The binder, an antibody Fv, covers a patch of Enterococcus faecalis hemolysin where an acidic helix and its neighbouring loops meet strands bearing aromatic side chains. Every structure and binding effect here is computed, not measured.

Target sequence: SNADEVENLYTQVADNEYLVQGRMLIDEFNEVFETDLHMSDVDTMAGYLITALGTIPDEGEKPSFEVGNIKLTAEEMEGTRLLVLRVHFYDEE

Starting binder: VH: EVQLQQSGAELVKPGASVKLSCTASGFTITSVFVHWVKQRPEKGLEWIGRINPSSGEAKYDPKFQDKATITADTSSNTAYLQLSSLTSEDTAVYYCAGFRYGRSDYWGQGTTLTVSS VL: DIQMTQSPASLSASVGETVTITCRASGNILDRLAWYQQKQGKSPQLLVYNAKWLADGVPSRFSGSGSGTQYSLKINSLQPEDFGSYYCQHRGPSTRTFGGGTKLEIK

Here is the predicted structure of the unmutated complex.
């Protein structure tokens, strides 16, 4: 019921590839994708990526950050707010 | 070879406890959450719970909250399922499983637990 | 709190036929649904995740569909190796809930 009210936090768009809402909590991301992302004093996936990049991207720029086998891309900005991340999972070799 | 290897069959008496193991081979257990699944004879699958081996945090189906304890030892690359106060209803095959990014699955071969007087 | 109702409980079909197994959730599960195959005496294997995406190595004759509370697994051109049991599972935020299963027997 309340969990159902958070629909559209992420959408699969290709094999190994997702669009993820910036407001998605890191803990929610970890549960869905069974990952172990952590960052002190940061709660959301938007905050995670902005902090990891060290800068706020301009609209239209799509910088990426790789952590483990995960590539996070700043897919959609609204002003200084990161709305959507593109997430790509790579296979381990 | 990438696999989850489970401990051997157990025959135990009612009221006892048992600890089943699940060891990762060919990958590091911290790369997945480890899930435990119960299957009684001629019954379907039941999800018991899962652990994040990196943090040690476990979650359980409410039906198993007072029955099961899931732990992991990263130094031995092994996850464990402990079942307490065993009854005949605990007689089942127990599987461990990992799902890398939710899509690539690894399953143990299953451990048969028999609870009998 | 989500319950999964899977049907049919058993099904017989001939090689080459197309079969469909359905799964109904007691509430909207937002496509957070997986399908598993379990051959007799073996561990389960993932077939489909997120309702319609095939797991690695799964033949294209398998397909998942549905949304909201109603989901289906379709097996086109049934092969002898497809017999066994099939389970749906809701992958919820706190718990995971299997359906009751479908035993598929090949005539």
């Amino acid at each position: 019921s309340n969990a159902d009210e958070v629909e559209n936090l992420y959408t699969q768009v290709a094999d190994n590839e997702y669009l993820v809402q910036g407001r998605m909590l890191i803990d929610e991301f970890n549960e869905v994708f069974e990952t172990d992302l952590h960052m002190s004093d940061v709660d959301t996936m938007a905050g995670y990526l902005i902090t990891a990049l060290g800068t706020i991207p301009d609209e239209g720029e799509k910088p990426s950050f790789e952590v483990g086998n995960i590539k996070l891309t700043a897919e959609e900005m609204e002003g200084t707010r990161l709305l959507v991340l593109r997430v790509h999972f790579y296979d381990e070799e | 070879e990438v696999q989850l290897q489970q401990s051997g069959a157990e025959l135990v008496k009612p009221g006892a406890s048992v600890k089943l193991s699940c060891t990762a081979s060919g990958f590091t257990i911290t790369s997945v959450f480890v899930h435990w699944v119960k299957q009684r004879p001629e019954k379907g699958l039941e999800w018991i719970g899962r652990i994040n081996p990196s943090s040690g945090e476990a979650k359980y189906d409410p039906k198993f909250q007072d029955k099961a304890t899931i732990t992991a030892d990263t130094s031995s690359n092994t996850a464990y399922l402990q079942l307490s106060s065993l009854t005949s209803e605990d007689t089942a095959v127990y599987y461990c499983a990992g799902f890398r990014y939710g899509r690539s699955d690894y399953w143990g071969q299953g451990t048969t637990l028999t609870v009998s007087s | 709190d989500i319950q999964m109702t899977q049907s049919p409980a058993s099904l017989s079909a001939s090689v080459g036929e197309t079969v469909t197994i359905t799964c109904r959730a007691s509430g909207n599960i937002l496509d957070r649904l997986a399908w598993y195959q379990q051959k007799q005496g073996k561990s389960p294997q993932l077939l489909v995740y997120n309702a319609k995406w095939l797991a690695d190595g799964v033949p294209s004759r398998f397909s998942g569909s549905g949304s909201g509370t109603q989901y289906s697994l379709k097996i086109n051109s049934l092969q002898p190796e497809d017999f066994g049991s099939y389970y749906c599972q809701h992958r919820g935020p706190s718990t995971r809930t299997f359906g009751g299963g479908t035993k598929l027997e090949i005539k």

The prefixes H: and L: mark the binder's heavy and light chains, each numbered sequentially; target residues have no prefix. Each step is compared with the parent sequence, the best design up to that point.

Problem. In CDR-H3, H:F99 grazes E34 and H:Y101 rests against T35 and F89. Do F to L at position H:99 and Y to R at position H:101 make a better or a worse binder?

Solution. A worse one, by prediction. H:L99 meets E34, while H:R101 keeps F89 and hydrogen-bonds to the backbones of F33 and Y90. Despite new bonds elsewhere, packing with T35 goes, as do the H:H35 packing with E34 and the L:N50 bond to Y18. These losses may outweigh the gains.

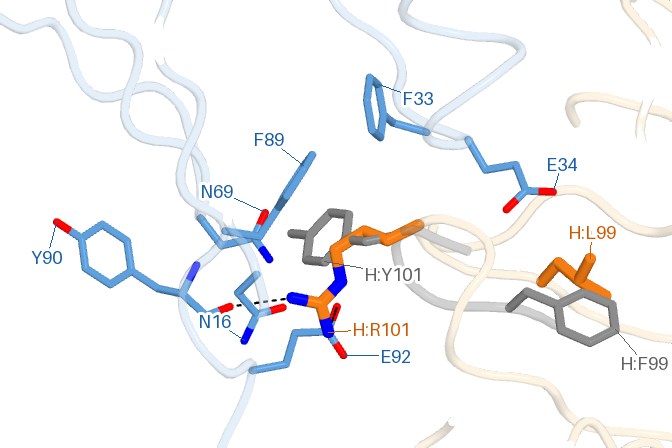
Y to R at H:101 and F to L at H:99 near E34, F89 and Y90, with old side chains gray, new ones orange and target residues blue. Each close-up shows one of several predicted models, with close polar atoms joined by dashes; a bond that most other predictions lack is treated as absent in the text.

Problem. Does Y to R at position H:101 alone, replacing the ring against T35 and F89, help or hurt?

Solution. It hurts predicted binding. The arginine retains only F89, and L:W53 loses V13. Here it finds no salt bridge, so probably nothing repays the lost ring packing.

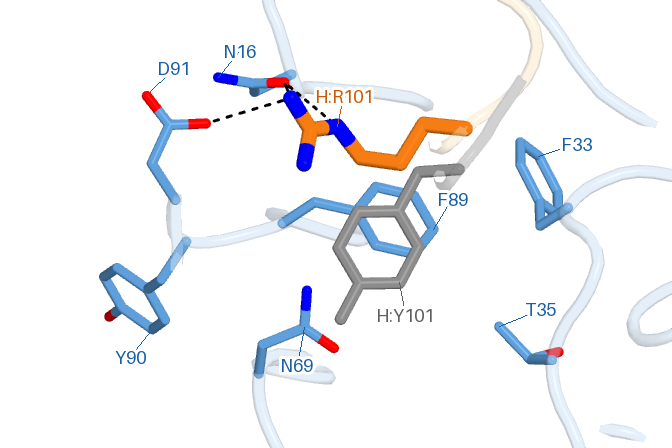
Y to R at H:101, with T35, F89 and D91.

Problem. H:S31, in CDR-H1, has no lasting contact with the target. Is binding better after S to G at position H:31?

Solution. Not better; it is predicted to be about unchanged, and the parent sequence stays. Glycine makes no contact either, so the hydroxyl seems dispensable, although L:R32 picks up bonds to N8 and Y10.

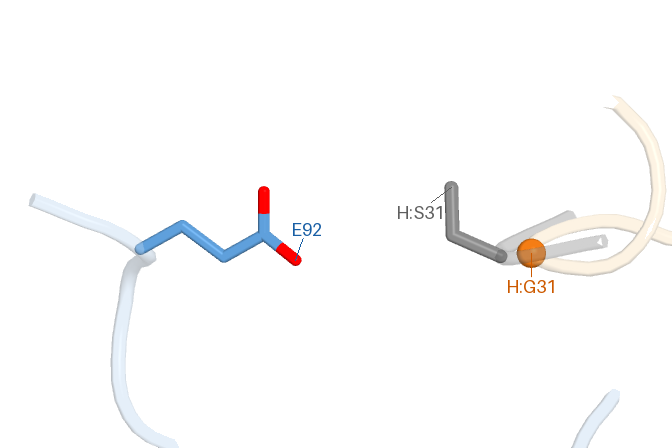
S to G at H:31, with E92.

Problem. H:F99 only brushes E34, as L:L30 in CDR-L1 does E7. F to W at position H:99 with L to M at position L:30: good idea or bad?

Solution. Bad; predicted binding drops. Methionine lies against E7, but tryptophan gains nothing at E34. H:E57 also ends up near E31, and those like charges may repel. Neither swap can be blamed individually.

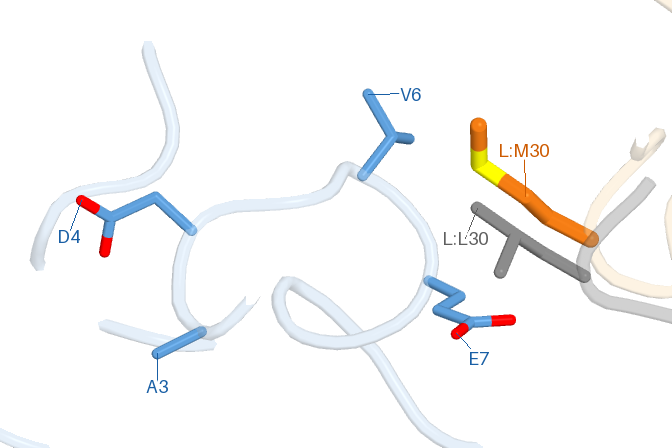
L to M at L:30, with V6 and E7.

Problem. L:R96, in CDR-L3, forms a salt bridge with E34, which H:F99 grazes. How would F to L at position H:99 with R to G at position L:96 change the interaction?

Solution. It is predicted to weaken greatly, with no reliable placement of the binder. H:L99 still allowed a placement in the first step, so suspicion falls on the lost salt bridge, though that swap is not tested alone.

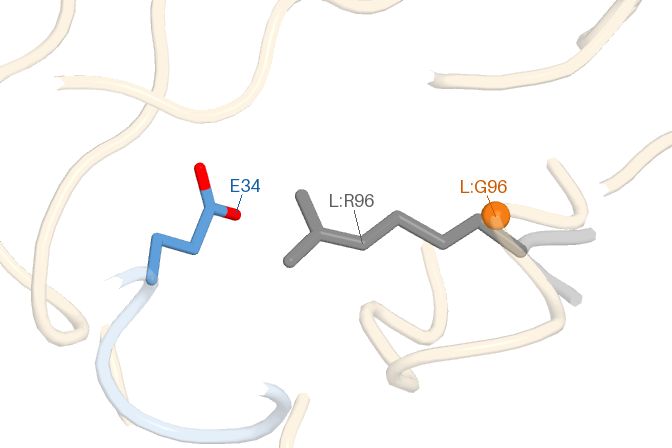
R to G at L:96 beside E34, with the variant laid onto the earlier design's pose.

Problem. H:R100, in CDR-H3, lightly touches Y90. Does R to S at position H:100 give a better or a worse binder?

Solution. A worse binder is predicted. Serine holds no contact. So faint a touch hardly explains the loss; perhaps the positive charge matters near D91 and E92.

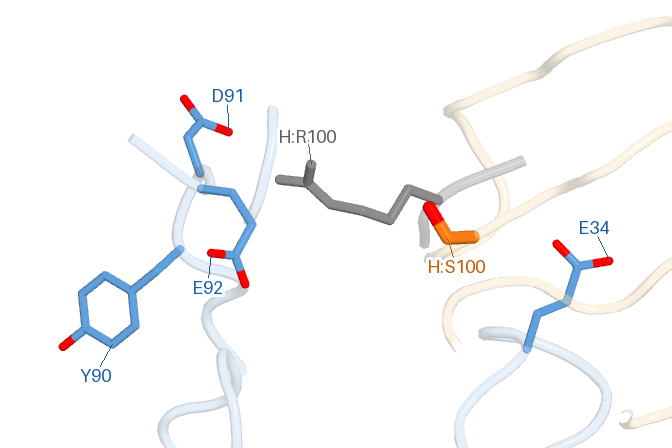
R to S at H:100, with Y90, D91 and E92.

Problem. H:N52, in CDR-H2, hydrogen-bonds to D36. Does N to Y at position H:52 help or hurt?

Solution. It hurts in the model. The ring leans on D36 without the hydrogen bond, and new CDR-H3 contacts with F33, E34 and E92 do not compensate. The carboxylate probably prefers a compact donor.

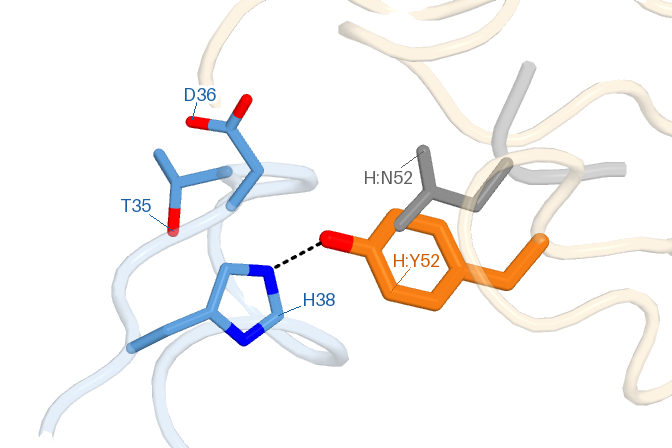
N to Y at H:52, with T35, D36 and H38.

Problem. L:N50, in CDR-L2, hydrogen-bonds to Q12 and Y18, and L:R96 pairs with E34. Is binding better after N to R at position L:50 and R to K at position L:96?

Solution. No, it is predicted to be far worse, and the binder's position becomes uncertain. Arginine may crowd the asparagine's site, or lysine may lack the reach and forked bonding of L:R96. The pair cannot separate these explanations.

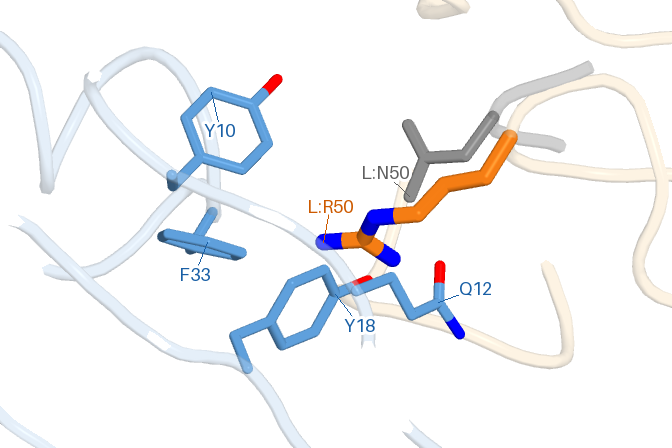
N to R at L:50 near Q12 and Y18, with the variant laid onto the earlier design's pose.

Problem. L:L30 skims E7, while framework residue L:Y49 touches and hydrogen-bonds to Q12. L to T at position L:30 with Y to W at position L:49: good idea or bad?

Solution. Neither, really; predicted binding holds steady, and the parent sequence stays. Threonine makes no lasting contact, and the binder shifts, putting tryptophan against Y18 and F33. L:R32 gains E31 and V32, while L:N50 loses both its bonds. One set of contacts apparently substitutes for another.

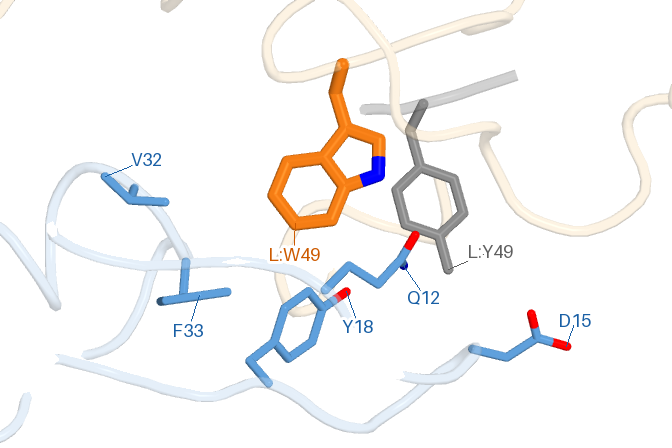
Y to W at L:49, with Q12, Y18 and F33.

Problem. How would Y to E at position H:101, where the ring meets T35 and F89, change the interaction?

Solution. It would weaken it greatly, by prediction, leaving no trustworthy arrangement of the complex. Glutamate removes the ring and probably brings an unwelcome negative charge toward an already acidic surface.

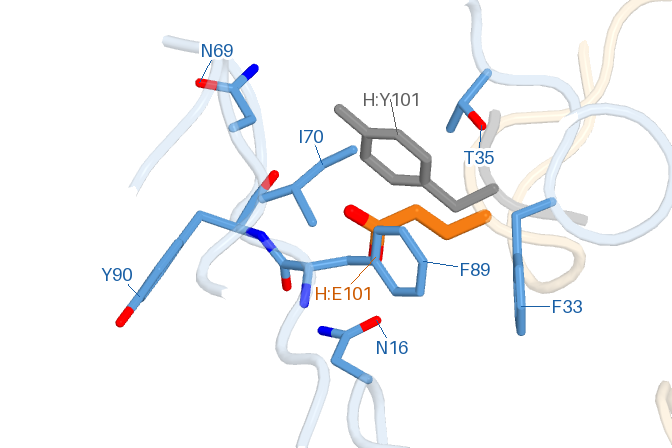
Y to E at H:101 near T35 and F89, with the variant laid onto the earlier design's pose.

Problem. H:F33, in CDR-H1, lies against E31 and E34. Does F to W at position H:33 make a better or a worse binder?

Solution. A better one, as computed, and it becomes the parent sequence. Tryptophan keeps both contacts and adds N30. Its broader ring likely covers more of the helix end.

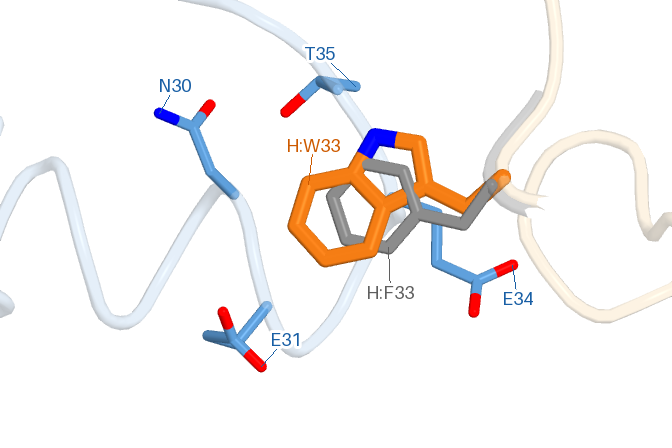
F to W at H:33, with N30, E31 and E34.

Problem. L:R32, in CDR-L1, lies along Y10. Does R to L at position L:32 help or hurt?

Solution. It hurts predicted binding. Leucine scarcely reaches Y10. Arginine's length and flat, charged tip probably suit an aromatic ring better.

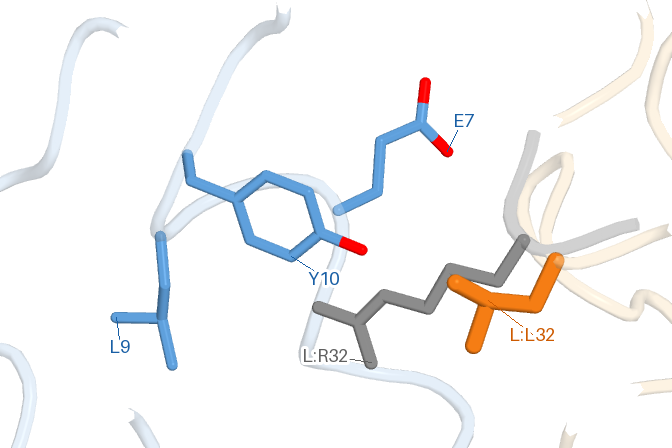
R to L at L:32, with E7, L9 and Y10.

Problem. H:Y101 now rests on F89, and L:P93 in CDR-L3 just brushes E31. Is binding better after Y to R at position H:101 and P to L at position L:93?

Solution. Better, yes, in the prediction, and both swaps are carried forward. H:R101 keeps F89 and forms a salt bridge with D91, and leucine settles against E31, although H:S54 loses its bond to D36. The same arginine fared worse earlier, without that bridge and without H:W33 or L:L93. Its value may depend on context, or leucine may supply the gain.

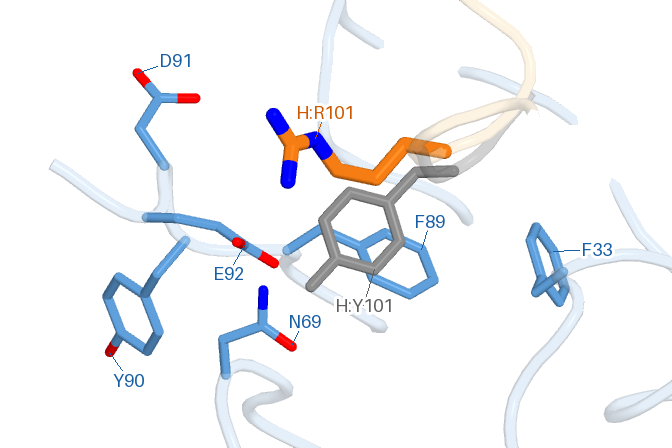
Y to R at H:101, with F89, D91 and E92.

Problem. In CDR-H3, H:G102 has no lasting contact, and H:R103 hydrogen-bonds to the D15 backbone. G to Q at position H:102 with R to K at position H:103: good idea or bad?

Solution. Good; predicted affinity rises, and this becomes the parent sequence. Glutamine bonds to Y18 and touches F33. Lysine forms salt bridges with D15 and D91 and bonds to N16, while L:W53 loses D15. The compact amine may fit well between the two acids, but this step alone cannot divide the credit.

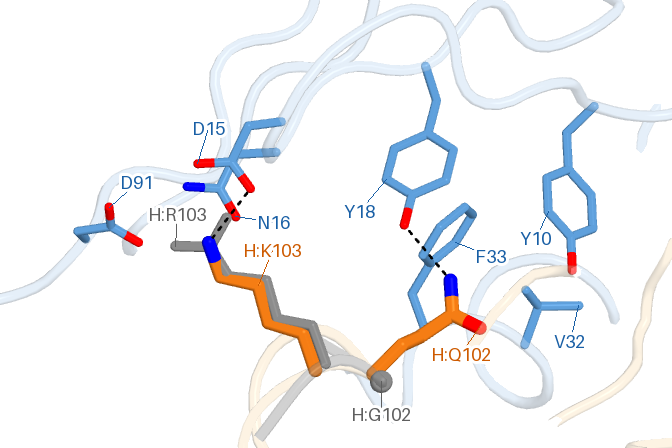
G to Q at H:102 and R to K at H:103, with D15, N16, Y18, F33 and D91.

Problem. H:W33 spans N30, E31 and E34. How would W to L at position H:33 change the interaction?

Solution. It is expected to weaken it greatly. Leucine keeps E31 and E34, adding a backbone hydrogen bond to the latter, but gives up N30. H:N52 loses D36 and L:N50 loses Y18, though H:Q102 gains Y10 and V32. With tryptophan also beating phenylalanine, a broad aromatic face seems to be what counts.

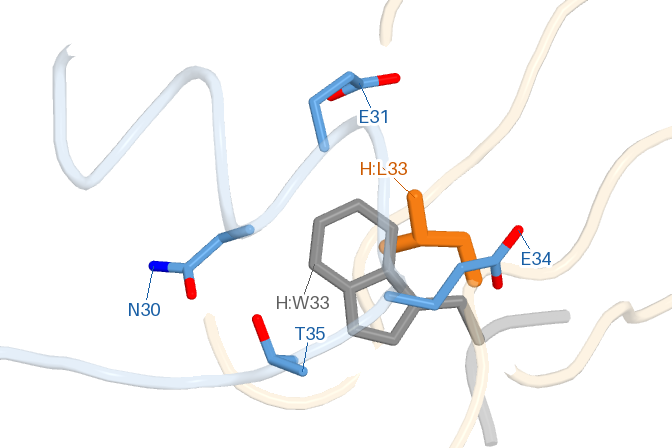
W to L at H:33, with N30, E31 and E34.

Problem. L:W53, in CDR-L2, covers Q12, V13 and A14, and L:L93 rests against E31. Do W to L at position L:53 and L to R at position L:93 give a better or a worse binder?

Solution. A far worse one is predicted. L:L53 reaches only Q12, and L:R93 merely grazes E28 and E31, without a salt bridge. Despite small gains elsewhere, light-chain contacts with Y10 and Q12 fall away. Lost packing at either site, or both, is the likely cause.

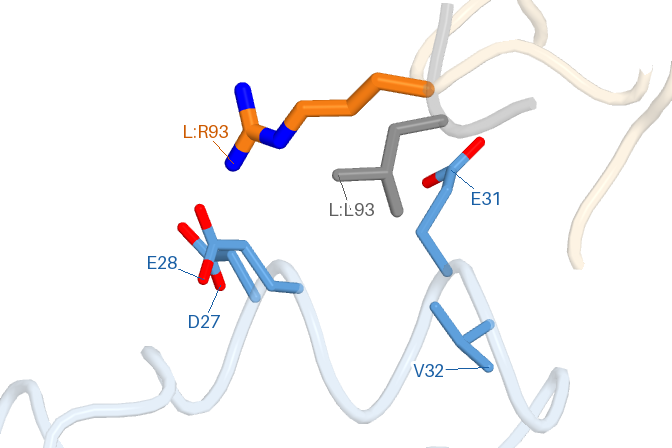
L to R at L:93, with E28 and E31.

Problem. H:F99 still only skims E34. Does F to N at position H:99 help or hurt?

Solution. It hurts, as modelled. Asparagine touches E34 just as faintly; H:Q102 gains a bond to Y10, but L:L93 loses E31. Direct contacts explain little, so the phenyl ring may support the binder's own loops.

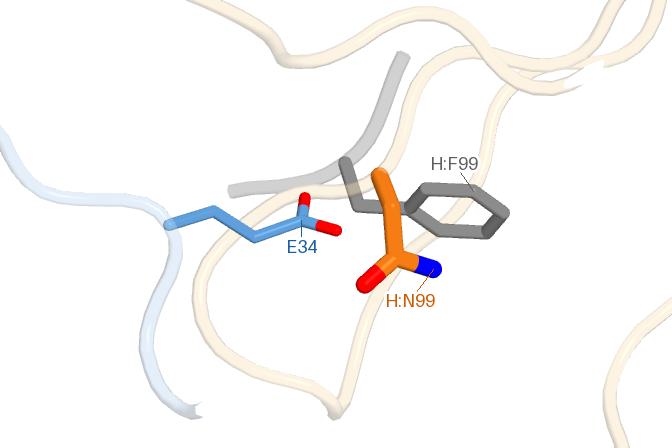
F to N at H:99, with E34.

Problem. H:Q102 bonds to Y18 and touches F33. Is binding better after Q to G at position H:102?

Solution. Not better; predicted binding is about the same, and the parent sequence stays. Glycine loses both contacts, while H:R101 gains a bond to N16. Since glutamine can go at little cost, H:K103 probably supplied most of their joint gain.

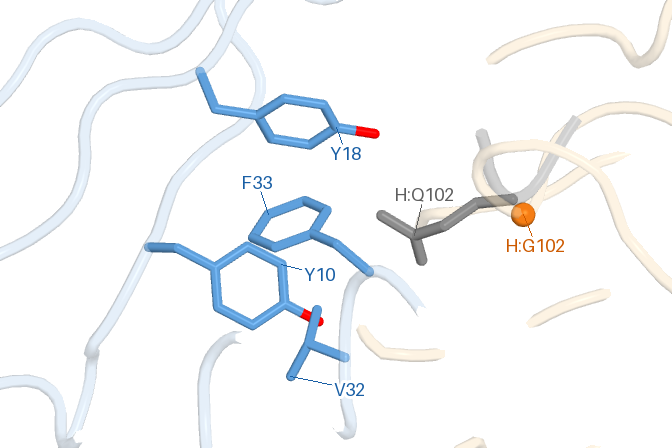
Q to G at H:102, with Y18 and F33.

The best design overall carries H:W33, H:R101, H:Q102, H:K103 and L:L93. It is predicted to bind far better than the start, with a confidently modelled interface.

Final binder: VH: EVQLQQSGAELVKPGASVKLSCTASGFTITSVWVHWVKQRPEKGLEWIGRINPSSGEAKYDPKFQDKATITADTSSNTAYLQLSSLTSEDTAVYYCAGFRRQKSDYWGQGTTLTVSS VL: DIQMTQSPASLSASVGETVTITCRASGNILDRLAWYQQKQGKSPQLLVYNAKWLADGVPSRFSGSGSGTQYSLKINSLQPEDFGSYYCQHRGLSTRTFGGGTKLEIK

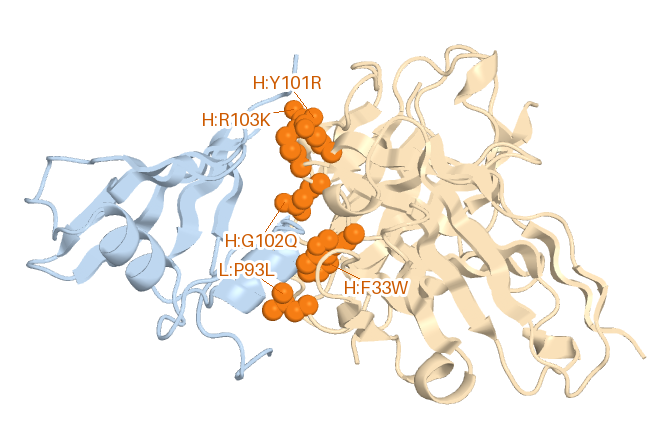
The whole final complex, with the target pale blue, the binder pale orange and side chains that differ from the start as orange spheres.

The predictions favor broad aromatic contact surrounded by well-placed positive charges. Around the helix end, that means tryptophan at H:33 across N30, E31 and E34, with H:R50 and H:K59 pairing with E31, and L:R96 and H:H35 holding E34. D36 suits a small donor at H:52. The D15 and D91 loops favor lysine at H:103, while arginine at H:101 is favored only in a design that also has H:W33 and L:L93. Along the strands, the favored design keeps L:R32 on Y10, L:N50 bonded to Q12 and Y18, and L:W53 over Q12 to A14.

H:31 and H:102 tolerate glycine. The predictions argue against an acid at H:101, leucine at H:33 or L:32, and tyrosine at H:52. They also discourage replacing H:F99 or H:R100, however faint their contacts, and suggest caution at L:R96 and L:W53, which were changed only in paired swaps.